Swapping side chains on a minibinder for a viral junction endonuclease

The target was the crossover junction endodeoxyribonuclease of Sulfolobus islandicus rod-shaped virus 1.

Target sequence: MNIRQSGKYYEYKTLEILEKNGFKALRIPVSGTGKQALPDLIATKNNTIYPIEVKSTSKDVVTVRNFQIEKLFKFCEIFNFCECHPLVTVYYKKYKIVIVYELSQDVRTKEKIKFKYGINS

Starting minibinder sequence: MFSKLFIIDDRDFDSPEEMIDLIRELIRQLRRAGRIEGPVRLLVNLNDSDPEVKAEVKELLKEFSRIVEELERKRRQ

This is the structural model for those sequences.
Amino acid sequence: MNIRQSGKYYEYKTLEILEKNGFKALRIPVSGTGKQALPDLIATKNNTIYPIEVKSTSKDVVTVRNFQIEKLFKFCEIFNFCECHPLVTVYYKKYKIVIVYELSQDVRTKEKIKFKYGINS
Amino acid sequence: MFSKLFIIDDRDFDSPEEMIDLIRELIRQLRRAGRIEGPVRLLVNLNDSDPEVKAEVKELLKEFSRIVEELERKRRQ
Repeated sequence: MNIRQSGKYYEYKTLEILEKNGFKALRIPVSGTGKQALPDLIATKNNTIYPIEVKSTSKDVVTVRNFQIEKLFKFCEIFNFCECHPLVTVYYKKYKIVIVYELSQDVRTKEKIKFKYGINS
Repeated sequence: MFSKLFIIDDRDFDSPEEMIDLIRELIRQLRRAGRIEGPVRLLVNLNDSDPEVKAEVKELLKEFSRIVEELERKRRQ
């Protein structure tokens, strides 16, 4: 029986893709009880930590709420002794491409952010 | 707006030709865009690929990078 393509599946898929590209990565499991401000994945490369929110979509766009962005920045605040860069990754199912979006501080004031497929979006 | 990294994994494709076609399409999109709004990179994971496939992907990655570098220069002017 094939495993359904769930959110957990794309988290593992993204983790594997990252490891093939020189990152060390792990998935942070979420129990679904209580509120935990933890990223889906943590990856490291070249003395930099990347807290990651993983998304997948059958469309050309995904909308991410501020809460999911803010938790990545708050995670970075723990690591003031190295570089920390929050990421959102989107697996675009129709194109079979992952796009990694590196977030800047200015997105923290927005209620929601749209991530679009393409060179310029 | 954002720094973008495109990642393609050969295991997601039914054949290397399908993946190569996607990379070529990305190159066409980059050329048609004629500009970039921020840094853009492309990575391709090759898992147990034939040497001919590896060589073709390497050349496509060089071409992608060359176009990005040209567009970066135009963006900074």

Every structure and every effect on binding described here was computed, and none was measured.

The first variant combined the binder swaps I7S and E37H, and it was predicted to destabilize the complex. I7, on the binder's first strand, had rested against the target's I17 and V100. Serine kept the backbone hydrogen bond to target V98 but no longer reached V100, probably leaving a greasy patch poorly covered. In a binder loop, H37 lost a backbone hydrogen bond to target N120, so either swap could have been responsible.

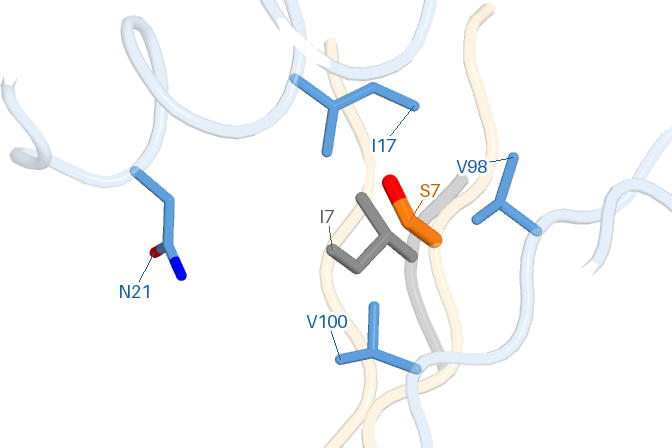
I7S beside target I17, N21, V98 and V100, with the old side chain in gray, the new one in orange and target residues in blue. Throughout, dashed lines are the polar contacts of just the one model drawn; the text counts only contacts that most of the models share.

With F2V and L30M, computed binding stayed about level. F2, early in the first strand, had lain against the target's Y101, L103, V107 and F115. The smaller valine met only E102 and L103, but the binder's M1 picked up V107, perhaps compensating. On the first helix, methionine touched target I119 as leucine had. The starting design remained the current lead.

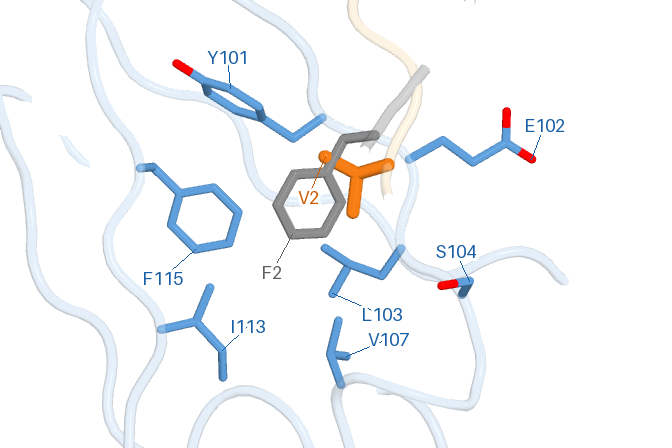
F2V with nearby target residues, including Y101, L103, V107 and F115.

F6Y together with I36Y gave a predicted loss. On the first strand, tyrosine retained the phenylalanine's contacts with target I97, I99 and I119 and added hydrogen bonds to the backbone of G118 and I119. Loop position 36 only grazed the target with either side chain. However, the binder's K4 and E37 each lost a hydrogen bond, so accommodating the tyrosines may have cost more than the new bonds returned.

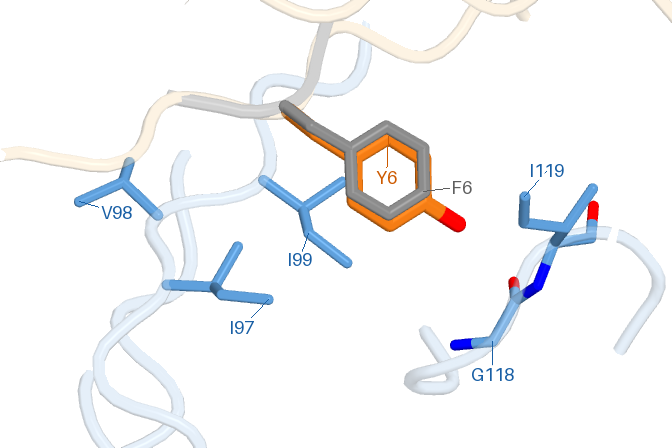
F6Y among target I97, V98, I99, G118 and I119.

The pair D12L and N47W was computed to be slightly favorable. Both positions lie in binder loops. D12 had made a salt bridge with the target's K13 and a hydrogen bond with Y91, and leucine leaned on those same residues instead. N47 had hydrogen-bonded to target K20, whereas tryptophan lay across E16 and K20. Lysine and glutamate have hydrocarbon stems beneath their charged tips, which may explain why nonpolar partners suited them. Both swaps entered the current lead, with their separate contributions unknown.

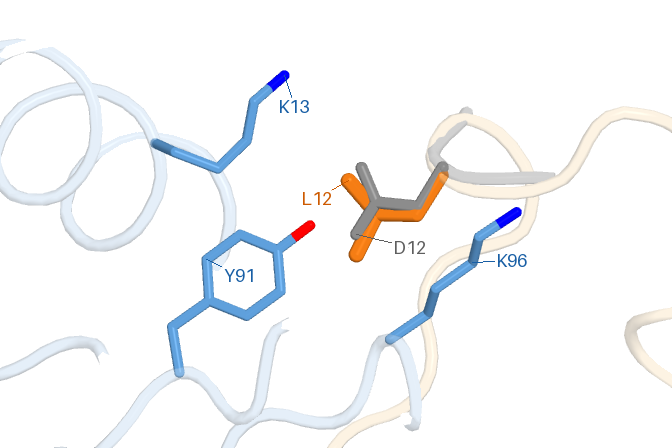
D12L next to target K13, Y91 and K96.

Adding I7L and R35T made little predicted difference, and neither was kept. Leucine preserved the isoleucine's contacts with target I17 and V100 and also pressed against V98. Loop residue 35 bonded to target N120 through its backbone, which threonine could do as readily as arginine.

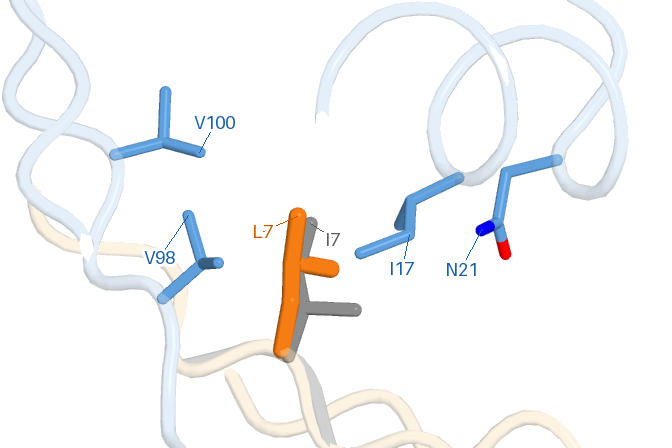
I7L facing target I17, N21, V98 and V100.

I7L was then paired with V68A, a combination predicted to be harmless but no improvement. Leucine again added side-chain contact with target V98, while position 68, on the second helix, had no consistent contact with the target before or after. The current lead stood.

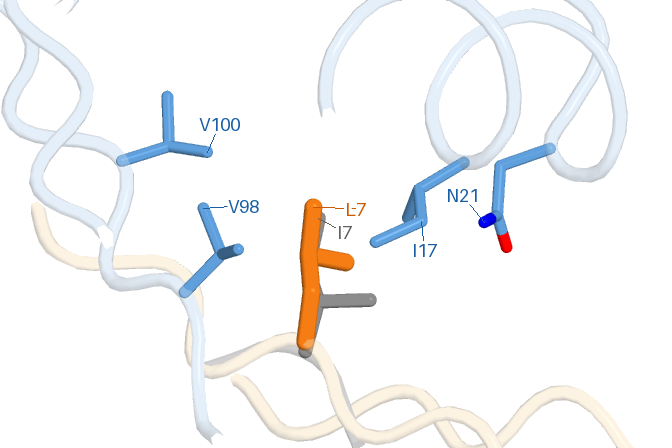
The I7L swap with target I17, N21, V98 and V100 around it.

Computed binding hardly moved with F2E and D14Q, which were left behind. Glutamate gave up the phenylalanine's hydrophobic contacts and sat against target E102 and S104, making a backbone hydrogen bond to E102. The binder's M1 took over Y101 and F115, which plausibly covered for the missing ring. In a binder loop, Q14 lost only a marginal contact with target K96.

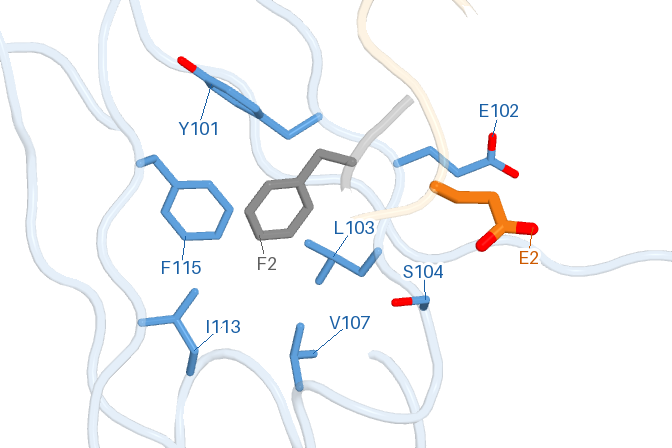
F2E near target residues including Y101, E102, S104 and F115.

A variant carrying I7F and W47R was computed to be unfavorable. Phenylalanine touched the target's I17 and N21 but not V100, suggesting that a rigid ring fitted less well than isoleucine. Arginine abandoned the tryptophan's packing against target E16 and K20 and put a positive charge near that lysine. Either change could have hurt.

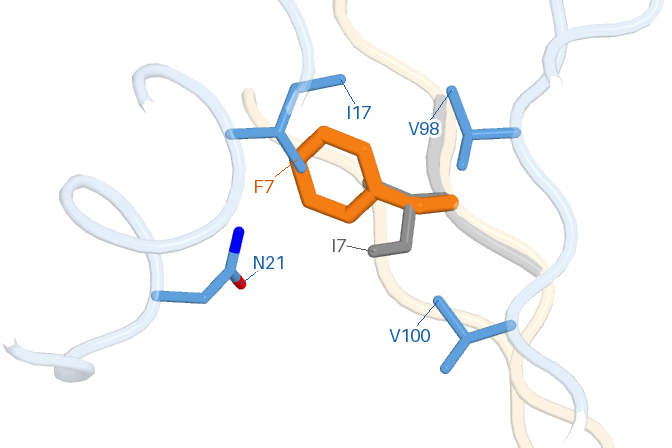
I7F alongside target I17, N21, V98 and V100.

E18N with N45Y sent computed binding down. On the first helix, asparagine lost the salt bridge from E18 to target K96. On the second strand, tyrosine kept the contact with target K20 and the hydrogen bond to N21, and added packing against N21. Elsewhere, the binder's L12 left target Y91 and its E37 left N120, so the loss may have been spread across the interface.

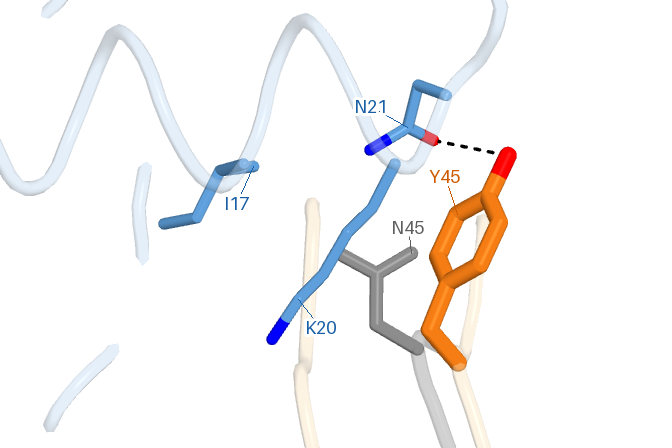
N45Y beside target I17, K20 and N21.

D9L and L22W produced a large predicted loss. D9, on the first strand, had touched target I17, and L22, on the first helix, had touched target I97. This variant could not be placed reliably on the target, so there were no new contacts to interpret. A bulky tryptophan may have crowded the space around I97, but removing the aspartate could also have mattered.

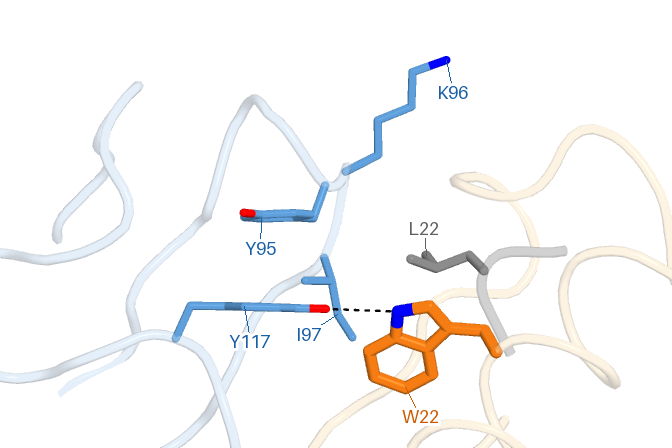
L22W with target Y95, K96, I97 and Y117.

The swaps L5M and E18F were predicted to be harmful. Methionine reproduced the first-strand leucine's packing and backbone hydrogen bond with target V100. Phenylalanine at 18 only brushed target K96, where glutamate had formed a salt bridge. That left a large nonpolar group with little to cover, a possible cost, though the methionine could not be ruled out.

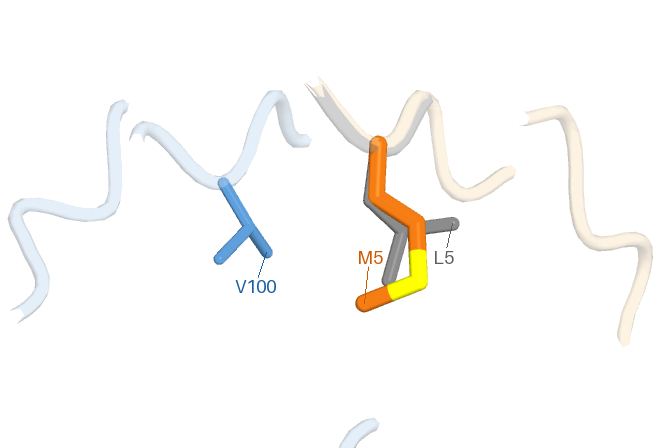
L5M against target V100.

Introducing F13D and W47E lowered computed binding. The binder's loop residue F13 had rested on target K96, which aspartate scarcely reached. Glutamate at 47 formed a salt bridge with target K20 in place of the tryptophan's broader contact. Opposite charges look attractive beside lysines, but exposed salt bridges compete with water, and here they seemed a poor trade for aromatic packing.

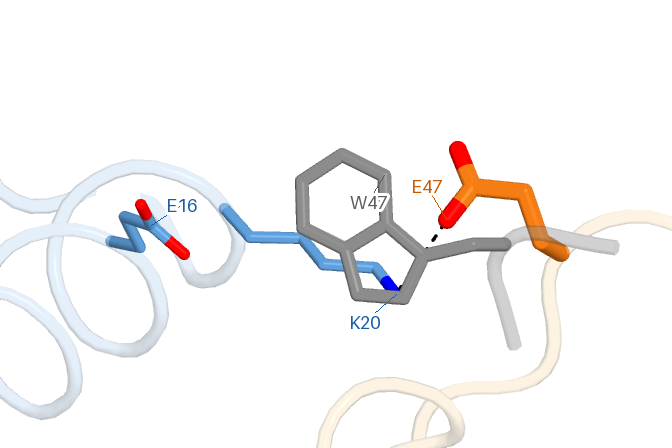
W47E next to target E16 and K20.

The triple swap F2M, S3N and F13Y was computed to be roughly neutral and was not adopted. Of the phenylalanine's target contacts, M2 retained only F115. On the first strand, N3 kept the backbone pairing with target E102 and also bonded to it through its side chain. Y13 stayed on target K96 and added a hydrogen bond to its backbone. These polar contacts may have balanced the lost packing.

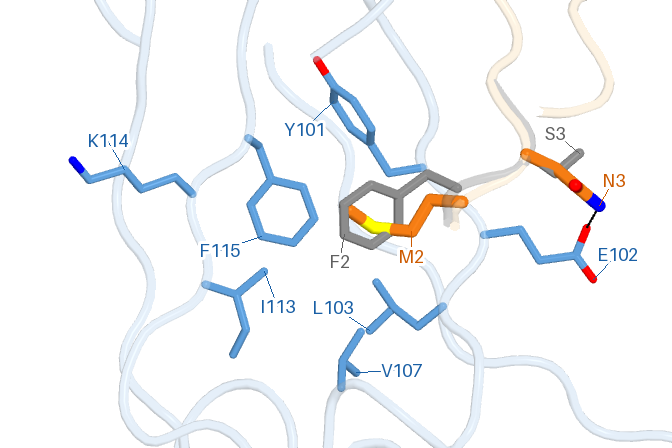
F2M and S3N with target residues including Y101, E102, L103 and F115.

I7L, L43A and W47K together left computed binding about where it was, and the current lead was unchanged. L7 added packing against target N21 and V98, while shortening L43 on the second strand nearly removed its own contact with N21. Lysine at 47 made no lasting contact where tryptophan had covered target E16 and K20. A gain in one place could have masked a loss in the other.

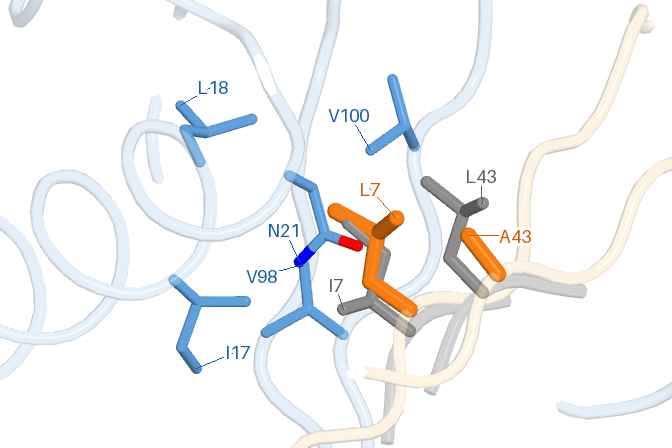
I7L and L43A near target I17, L18, N21, V98 and V100.

F2K and E18D brought a slight predicted gain, and both joined the current lead. Lysine left the phenylalanine's hydrophobic patch for target E102 and S104, adding a backbone hydrogen bond to E102, while the binder's M1 settled onto Y101 and F115. Glutamate at position 2 had produced the same arrangement without a gain, so a positive charge near E102 may have helped, although the swap was not tested alone. D18 lost the salt bridge to target K96, which was evidently dispensable here.

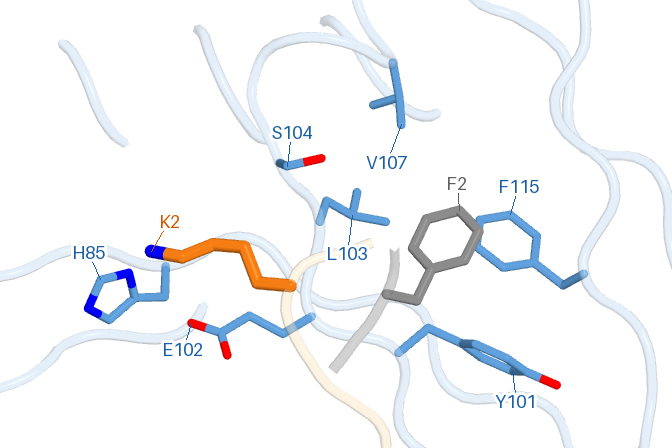
F2K amid target residues including Y101, E102, S104 and F115.

Combining S3N, F13Y and W47K was predicted to destabilize the complex. N3 maintained the serine's hydrogen bonds to target E102, and Y13 added bonds to the backbone of target Y95 and K96. K47 again lost the tryptophan's hold on E16 and K20. Since the other two swaps had appeared in a neutral variant, W47K was the likeliest cause.

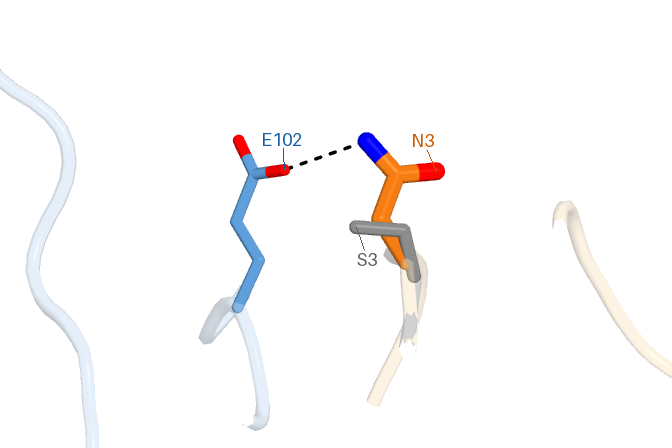
S3N beside target E102.

Computed binding went down with M1G and R35V. At the binder's N-terminus, M1 had covered target Y101, L103 and F115 and made a backbone hydrogen bond to S104. Glycine did none of this, and the neighboring K2 also came away from target E102. V35 retained the backbone bond to target N120, which pointed to the missing methionine as the main problem.

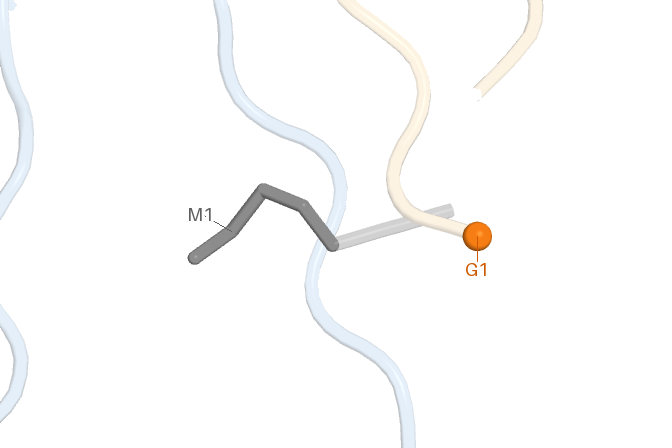
M1G, with the old binder laid onto the new pose and no target residue close enough to draw.

The variant with I7L, L30I and L43A was predicted to stabilize the complex, and it became the current lead. L7 kept target I17 and traded V100 for packing against N21 and V98, as A43 withdrew from N21. I30 touched target I119 just as leucine had. Because earlier I7L variants had been neutral, the gain probably depended on the combination. Perhaps alanine made room for L7, this time with W47 still present, but the contacts did not settle the matter.

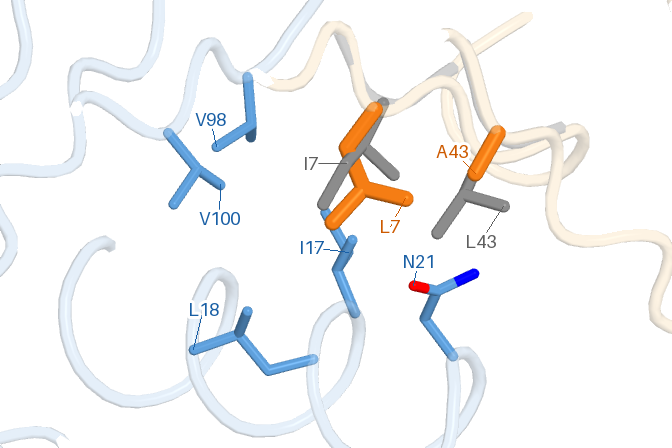
I7L and L43A opposite target I17, L18, N21, V98 and V100.

E37D plus W47K was computed to be unfavorable. Aspartate preserved the glutamate's packing and backbone hydrogen bond with target N120. Lysine once more failed to replace the tryptophan on target E16 and K20, and the binder's nearby N45 lost its hydrogen bonds to I17 and N21. The damage therefore seemed to center on position 47.

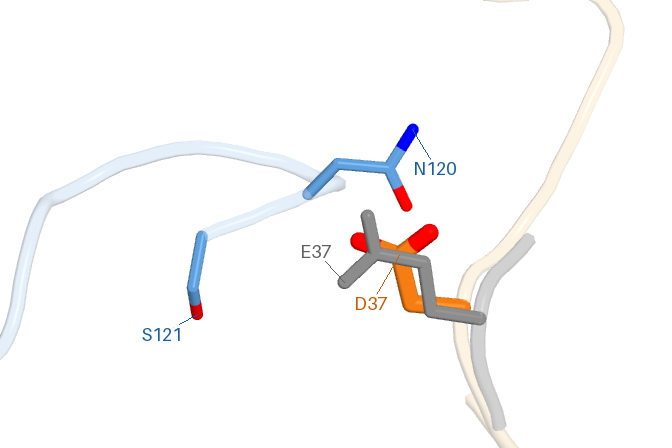
E37D next to target N120 and S121.

The best design overall carried F2K, I7L, D12L, E18D, L30I, L43A and N47W. It showed a large predicted gain over the start, and its interface was modelled with confidence.

Final sequence: MKSKLFLIDDRLFDSPEDMIDLIRELIRQIRRAGRIEGPVRLAVNLWDSDPEVKAEVKELLKEFSRIVEELERKRRQ

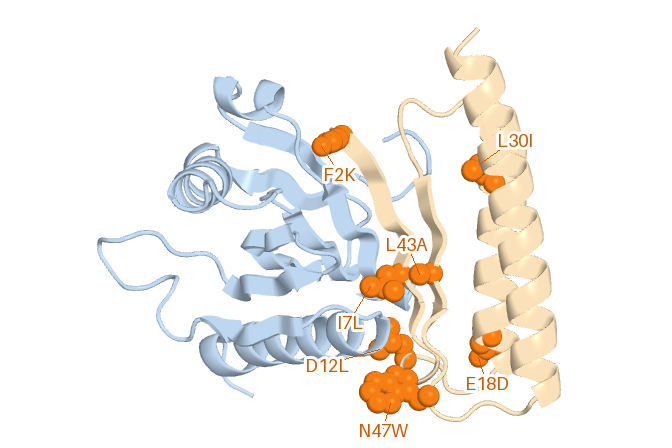
The whole final complex, with the target in pale blue, the binder in pale orange and side chains that differ from the start as orange spheres.

The predictions favored a binder whose first strand paired, backbone to backbone, with the target's V98, V100 and E102, supported by nonpolar side chains at binder positions 5 to 8. Position 7 did best with leucine or isoleucine against target I17. The target's Y101 and F115 appeared to need a hydrophobic cover, supplied by either F2 or M1. With methionine doing that job, position 2 could be a lysine, which formed a salt bridge with target E102 in the final design.

Around that strand, the predictions favored tryptophan at binder position 47 over target E16 and K20, leucine at 12 against Y91, and an aromatic ring at 13 against K96. Medium-sized aliphatic residues at 22 and 30 suited target I97 and I119, asparagine at 45 bonded to N21, and alanine at 43 worked alongside L7. Binder positions 35 and 37 held target N120 largely through their backbones.

The changes to avoid, on these predictions, were a charged residue in place of W47, glycine at position 1 once F2 was gone, serine or phenylalanine at 7, and above all the pairing of D9L with L22W. Variants with tyrosine at 6 or 45, or phenylalanine at 18, also lost ground. Every swap was tested in company, so these preferences remain inferences, but an extra hydrogen bond or salt bridge was a less dependable route to computed binding than well-fitted nonpolar packing.